# Minibinder variants against an Enterococcaceae acyl-CoA thioester hydrolase

The target is an acyl-CoA thioester hydrolase from Enterococcaceae.

Target sequence: MPLYPGYTRKPHYYETDQMAIIHHANYIRWFEEARVELLAYLDLPYHTIEAAGLIVPVLGVSAQYKQMIRYEDEVLINVLVEKYTGTRLDFRYEVYKTSDGQLATVGTSQHCFLSKETNRLVQLKRQFPKIHQRFAAYAALSETAADTE

Starting binder sequence: GPYDFKNVEVIIYYDYKKPGHLVIYIGDEDGEEIYRDSLTFEEFKDFIRRLKEYKGYKEALEKILKALEDMNNDEPSEKIKALIEVAKKLLGQ

The two are predicted to dock like this:
Amino acid sequence: MPLYPGYTRKPHYYETDQMAIIHHANYIRWFEEARVELLAYLDLPYHTIEAAGLIVPVLGVSAQYKQMIRYEDEVLINVLVEKYTGTRLDFRYEVYKTSDGQLATVGTSQHCFLSKETNRLVQLKRQFPKIHQRFAAYAALSETAADTE
Amino acid sequence: GPYDFKNVEVIIYYDYKKPGHLVIYIGDEDGEEIYRDSLTFEEFKDFIRRLKEYKGYKEALEKILKALEDMNNDEPSEKIKALIEVAKKLLGQ
Repeated sequence: MPLYPGYTRKPHYYETDQMAIIHHANYIRWFEEARVELLAYLDLPYHTIEAAGLIVPVLGVSAQYKQMIRYEDEVLINVLVEKYTGTRLDFRYEVYKTSDGQLATVGTSQHCFLSKETNRLVQLKRQFPKIHQRFAAYAALSETAADTE
Repeated sequence: GPYDFKNVEVIIYYDYKKPGHLVIYIGDEDGEEIYRDSLTFEEFKDFIRRLKEYKGYKEALEKILKALEDMNNDEPSEKIKALIEVAKKLLGQ
């Protein structure tokens, strides 16, 4: 499967401050949007995962700002798997300005898999092998892409 | 037998069934559960302080610190910050 080509969007006006700069909380929303699109790309949208009896809570989110992003800027958000163990799934987000290809923001998010029924952590490899196989495959693609950079 | 926390995965999250509790999960390289508990913030402090009783405790403590920092970056909390400071002190940071 090819690497996810990225989530493209433009800031909405309400996502900016008085200086037309994107607020920190809006990056967290952008990461979520990009993550949702990635999961759909993997044929694992959240509703499919949840229908299987799993919930996928966010354990943490971070962002490191390198350049300002303004209202007029279009961005491309790459989503890569930074770590996948079968119980834990970590994403890395790379936000580029499409106008000049500059990396403006780097983010991460951390997730785990819980059983809706038992509320305990689930190891996907054994209990959900098809879902596991898809995440493991994309984790491998993500690792290869990071190594060539 | 006694827990060995080398090459482990650490996951921490709020226990939605027990307000004021954090779940700590420690799993092995194969993703099997080694340790799991639902702890109050004070019990979590005590757990961190006693972690030296286990093999590989420094690696586990470093991963606990990272998980707490990620949680605090996502949703800032004075109680999580206090746990971070305890973990840092024990690591000599």

All structures and binding outcomes described here are predicted by computation, and none comes from an experiment.

## Design 1: Y13L

Y13L is predicted to be tolerated, and the starting design remains the incumbent. In the binder's first strand, Y13 lies against target L114 and L121, whereas leucine meets target P57 and L59. Binder E9 also loses its hydrogen bonds to target T85 and T87. One set of hydrophobic contacts appears to substitute for another.

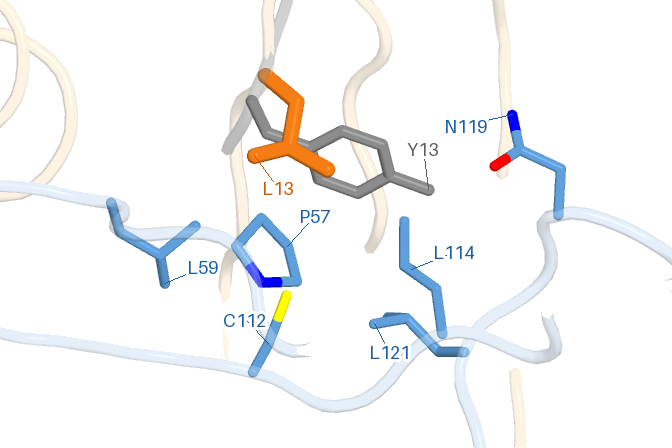
Y13L, with the old side chain in gray, the new one in orange, and target residues including P57, L59, L114 and L121 in blue. In every panel, a dashed line is a polar contact in that particular model; only those that persist from model to model count as bonds in the text.

## Design 2: Y16F

The loop edit Y16F makes little predicted difference and is not retained. Phenylalanine preserves the contact with target N119 and also reaches target I55, suggesting that the tyrosine hydroxyl is dispensable.

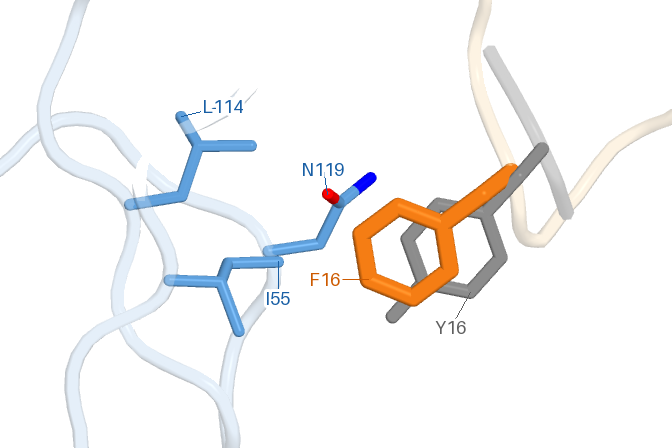
Y16F beside target I55, L114 and N119.

## Design 3: Y13E and Y16A

Together, Y13E and Y16A are predicted to be severely damaging, so the incumbent stands. Binder Y13 originally covers target L114 and L121, and binder Y16 touches target N119, but the variant cannot be placed reliably on the target. A charge beside the leucines, the loss of aromatic surface, or both could be responsible.

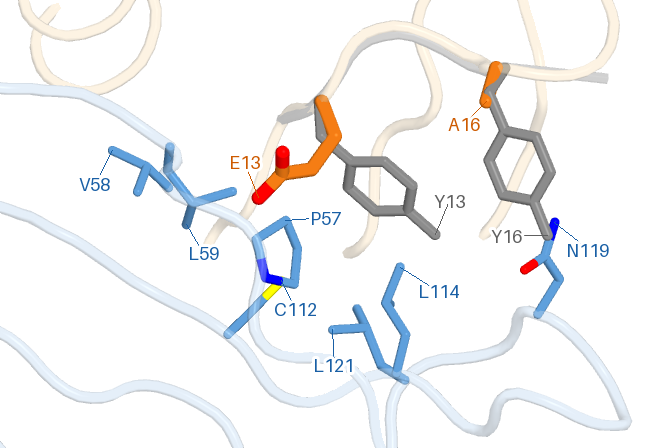
Y13E and Y16A laid onto the incumbent's pose, near target L114, N119 and L121.

## Design 4: D70E

In the binder's second helix, D70E is predicted to be tolerated and is not carried forward. The longer acid keeps the contact with target Q110 and forms a salt bridge with target R88. The cost of removing water from these charges may offset their attraction.

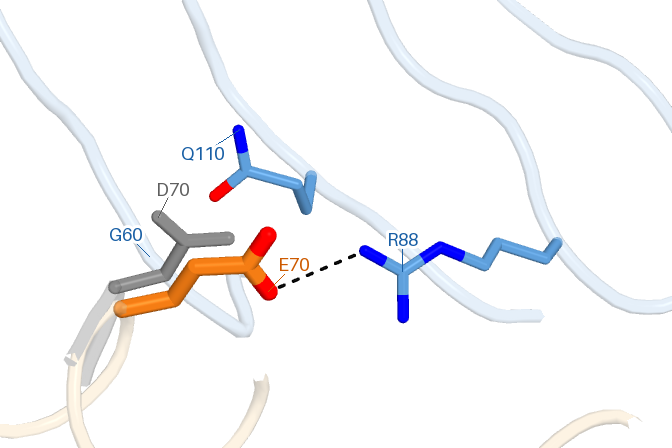
D70E with target G60, R88 and Q110.

## Design 5: N73E

N73E is predicted to be neutral, leaving the incumbent in place. N73, in the binder's second helix, only grazes target V61 and S62. Glutamate rests against S62 and hydrogen-bonds to the backbone of target A63. Binder Y13 also gains contact with target L59, and binder D70 forms a backbone-to-backbone hydrogen bond with target V61, yet these additions bring no net benefit.

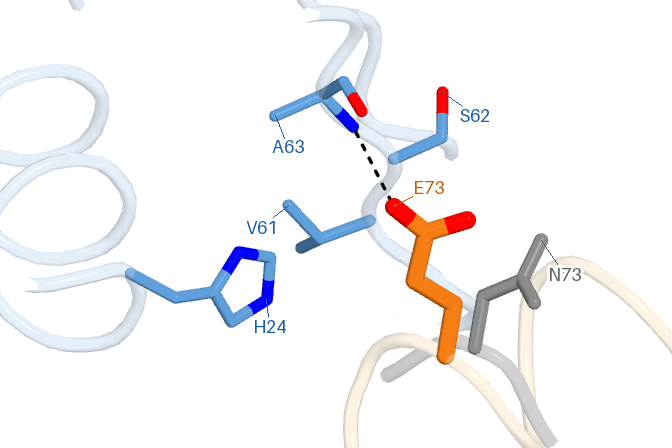
N73E near target V61, S62 and A63.

## Design 6: R36L

The prediction for R36L is that it is tolerated, and it is not adopted. R36, in the binder's third strand, lies against the similarly charged target R120. Leucine removes that pairing but makes only marginal contact with target R120 and L121. Reduced repulsion and lost packing may roughly cancel.

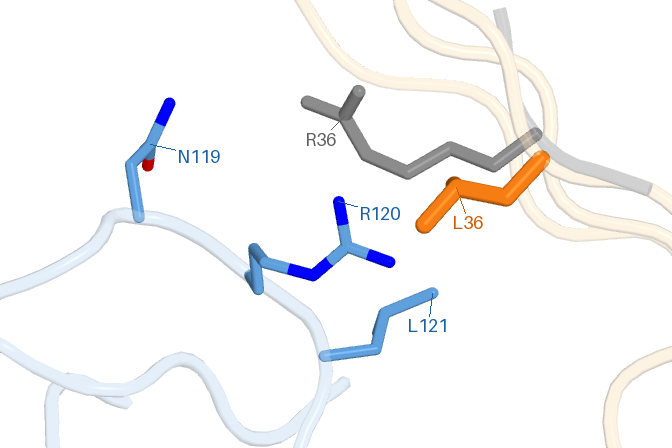
R36L opposite target N119, R120 and L121.

## Design 7: D70L

D70L is predicted to be strongly advantageous, and this design becomes the incumbent. Where aspartate contacts only target Q110, leucine also covers target G60, and its backbone hydrogen-bonds to that of target V61. Binder N73 settles against V61 as well. Elsewhere, binder E9 exchanges hydrogen bonds to target T85 and T87 for a salt bridge with target R88, and binder E32 loses its bridge to target R126.

Glycine has no side chain, so G60 plausibly leaves a flat stretch of target strand that suits leucine better than either acid. The same backbone bond appears without benefit in design 5, which points to nonpolar packing or charge removal as the main contribution.

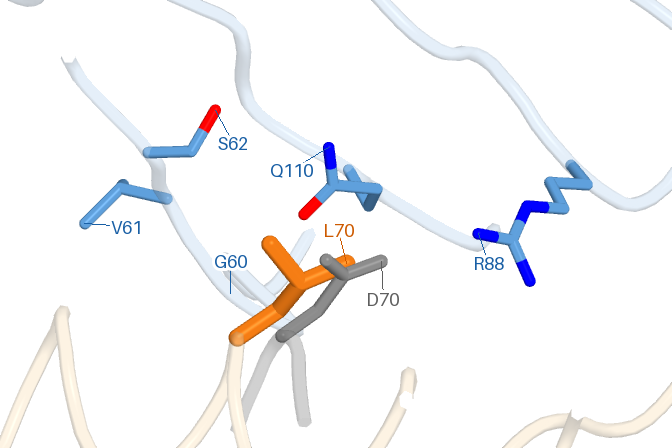
D70L with target G60, V61 and Q110.

## Design 8: N73L

N73L is predicted to be highly damaging and is discarded. In the new incumbent, binder N73 lies against target V61 and hydrogen-bonds to its backbone. A leucine side chain cannot make that bond and only brushes target V61 and S62. Binder E9 and E32 also revert to their starting polar contacts. A backbone hydrogen bond seems valuable here, consistent with the earlier tolerance of glutamate, which makes one of its own.

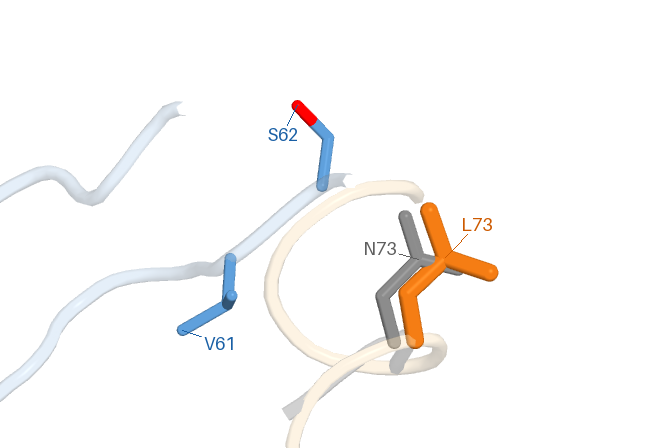
N73L beside target V61 and S62.

## Design 9: Y16N

Y16N is predicted to be tolerated, with no change of incumbent. The binder's tyrosine now contacts target I55 and N119 and hydrogen-bonds to the backbone of target K116. Asparagine replaces these interactions with a hydrogen bond to N119, so this loop position apparently does not require a ring.

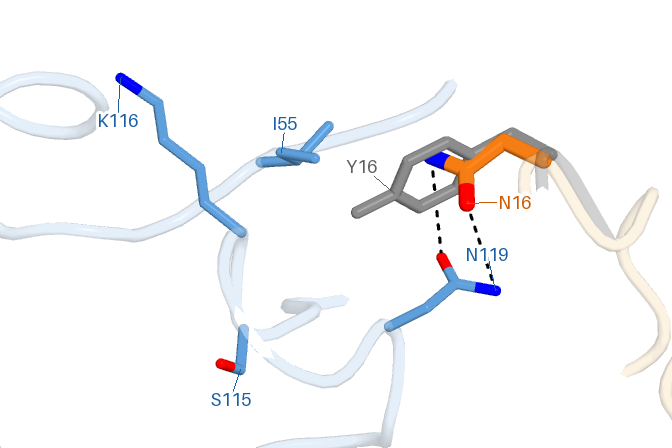
Y16N among target I55, K116 and N119.

## Design 10: Y13E

On its own, Y13E is predicted to be severely damaging and is rejected. The incumbent's Y13 rests on target L114 and L121 and hydrogen-bonds to the backbone of target N119, while the glutamate variant has no dependable binding geometry. Burying a carboxylate among leucines is probably costly, and this edit could suffice to explain design 3.

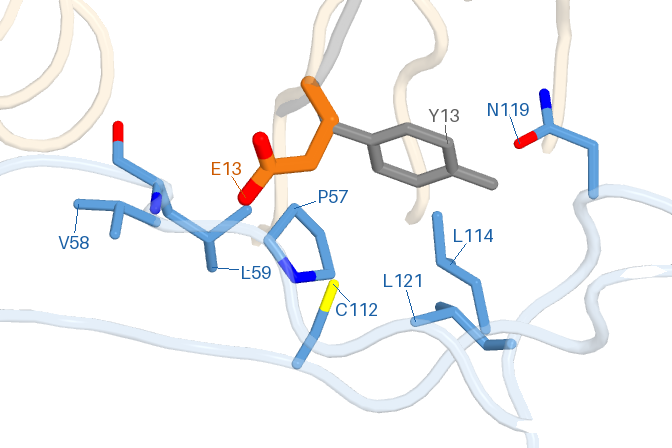
Y13E laid onto the incumbent's pose, near target L59, L114, N119 and L121.

## Design 11: Y13R

Y13R is also predicted to be highly damaging, and the incumbent keeps its tyrosine. The model yields no trustworthy arrangement to replace the ring's contacts with target L114, L121 and N119. Since either charge is harmful and leucine is tolerated in the starting design, this patch seems to need an uncharged partner.

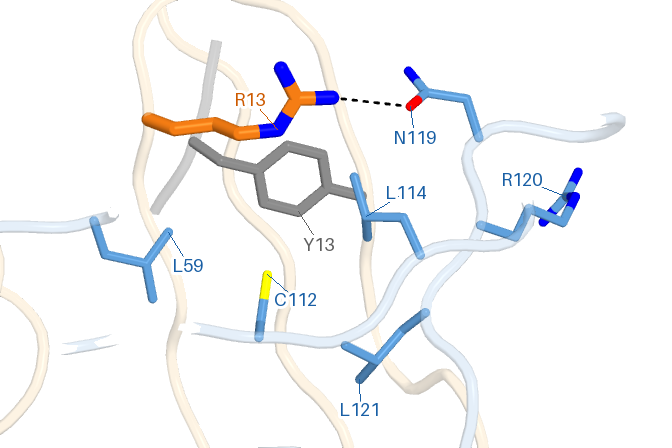
Y13R with target L114, N119, R120 and L121.

## Design 12: E32D

No appreciable change is predicted for E32D, which is not retained. Binder E32 sits in a loop without a persistent target contact, whereas aspartate forms a salt bridge with target R126. Such a pair may contribute little if it stays exposed to water.

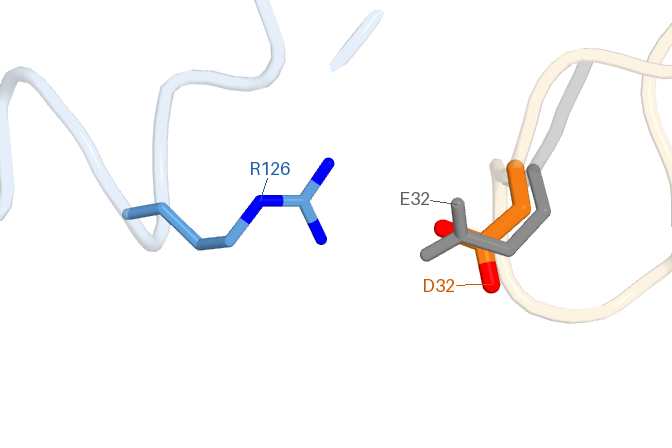
E32D and target R126.

## Design 13: K17R

The loop edit K17R is predicted to be tolerated and does not displace the incumbent. Both basic residues contact target N119 and hydrogen-bond to the backbone of target E117. Binder E32 regains its salt bridge with target R126, again without evident benefit.

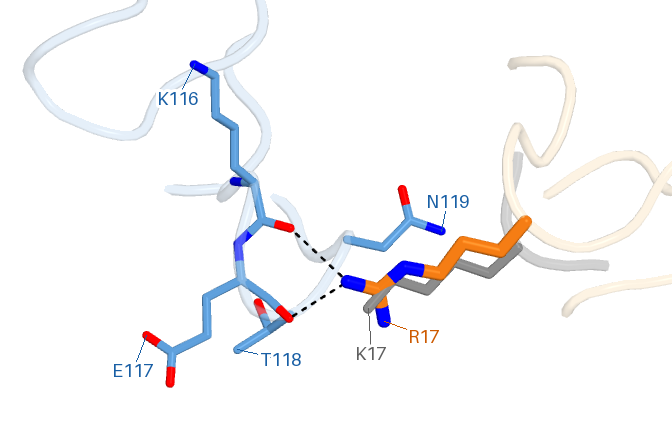
K17R alongside target E117, T118 and N119.

## Design 14: D74L

D74L is predicted to be advantageous and joins D70L in the incumbent. This position in the binder's second helix already touches target V58, G60 and V61, and leucine extends the contact to target I28. These nonpolar neighbors likely suit a hydrocarbon better than a carboxylate. Meanwhile, binder E32 pairs with target R126, and binder Y16 loses its contacts with target I55, K116 and N119.

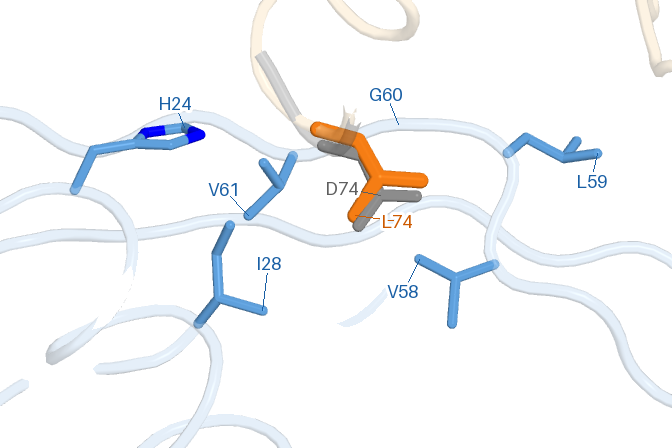
D74L with target I28, V58, G60 and V61.

## Design 15: N73H

A damaging effect is predicted for N73H, so asparagine stays. Histidine contacts target H24 but gives up both the packing against target V61 and the hydrogen bond to its backbone. Polarity alone appears insufficient, and the side chain probably also needs the geometry to reach the target backbone.

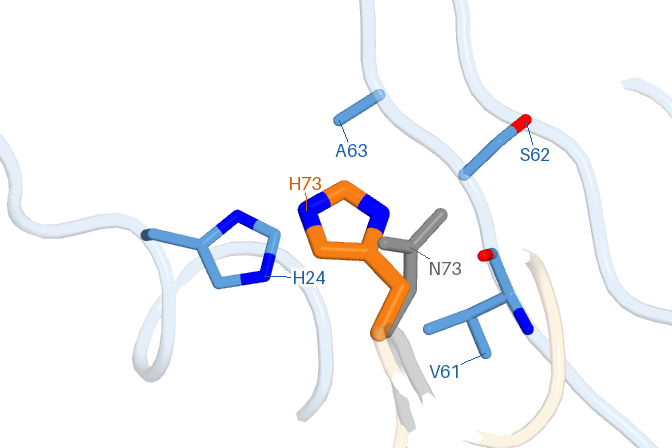
N73H near target H24, V61 and S62.

## Design 16: Y13H and K17V

The combination of Y13H and K17V is predicted to be tolerated, and neither edit is kept. Histidine retains contact with target L114 but loses target L121 and the bond to the target N119 backbone. Valine still touches N119 but lacks lysine's bond to the target E117 backbone. Binder Y16 gains contact with L114, while binder D15 loses its hydrogen bond to N119. Histidine, a largely uncharged ring, fits the apparent preference at binder position 13.

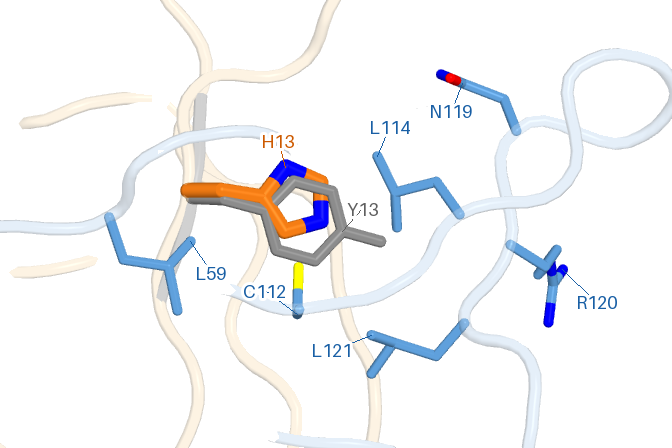
Y13H beside target L114, N119 and L121.

## Design 17: Y25N and E32A

Y25N and E32A are jointly predicted to be advantageous, and both enter the incumbent. In the binder's second strand, asparagine touches target L121 as tyrosine does, while alanine in the loop gives up the salt bridge to target R126. Binder Y16 recovers its contacts with target I55, K116 and N119, and binder E9 no longer lies against target R88. The contacts at the edited sites do not explain the gain, and neither edit can be credited separately.

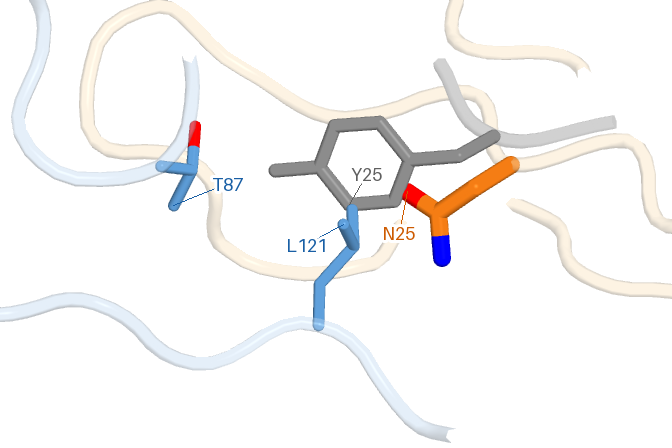
Y25N with target T87 and L121.

## Final design and target preferences

Design 17 is the best overall. It carries Y25N, E32A, D70L and D74L, and is predicted to bind far better than the starting design, with a confidently modelled interface.

Final binder sequence: GPYDFKNVEVIIYYDYKKPGHLVINIGDEDGAEIYRDSLTFEEFKDFIRRLKEYKGYKEALEKILKALELMNNLEPSEKIKALIEVAKKLLGQ

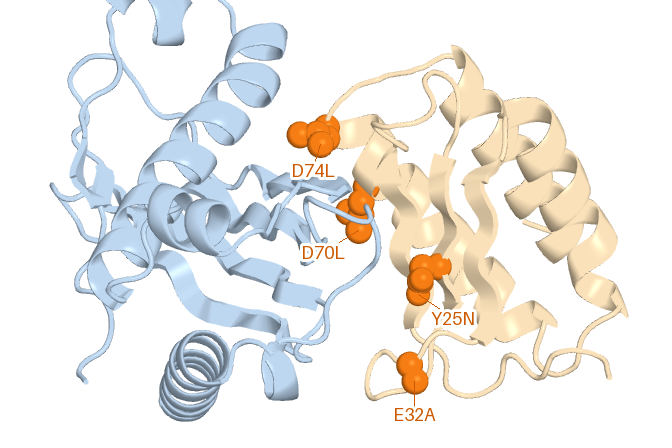
The final complex, with the target in pale blue, the binder in pale orange, and side chains that differ from the start as orange spheres.

The predictions favor leucine over aspartate at binder positions 70 and 74, covering the target strand around G60 and V61. Between them, binder position 73 does best with a side chain that hydrogen-bonds to the target backbone, as asparagine does, and leucine and histidine are disfavored there.

At the target's hydrophobic patch of L59, L114 and L121, the predictions favor an uncharged side chain at binder position 13. Tyrosine, leucine and histidine are each accommodated in the designs that carry them, while glutamate and arginine are best avoided. Binder I11 shares this patch and binder V10 makes a backbone hydrogen bond to target R88, although neither is varied.

Binder positions 16, 17, 32 and 36 appear more permissive, and N25 with A32 is supported only as a pair. Added salt bridges bring no clear predicted benefit by themselves. Overall, the predictions favor covering the target's nonpolar surfaces with uncharged side chains while preserving the bond from binder N73 to the target backbone.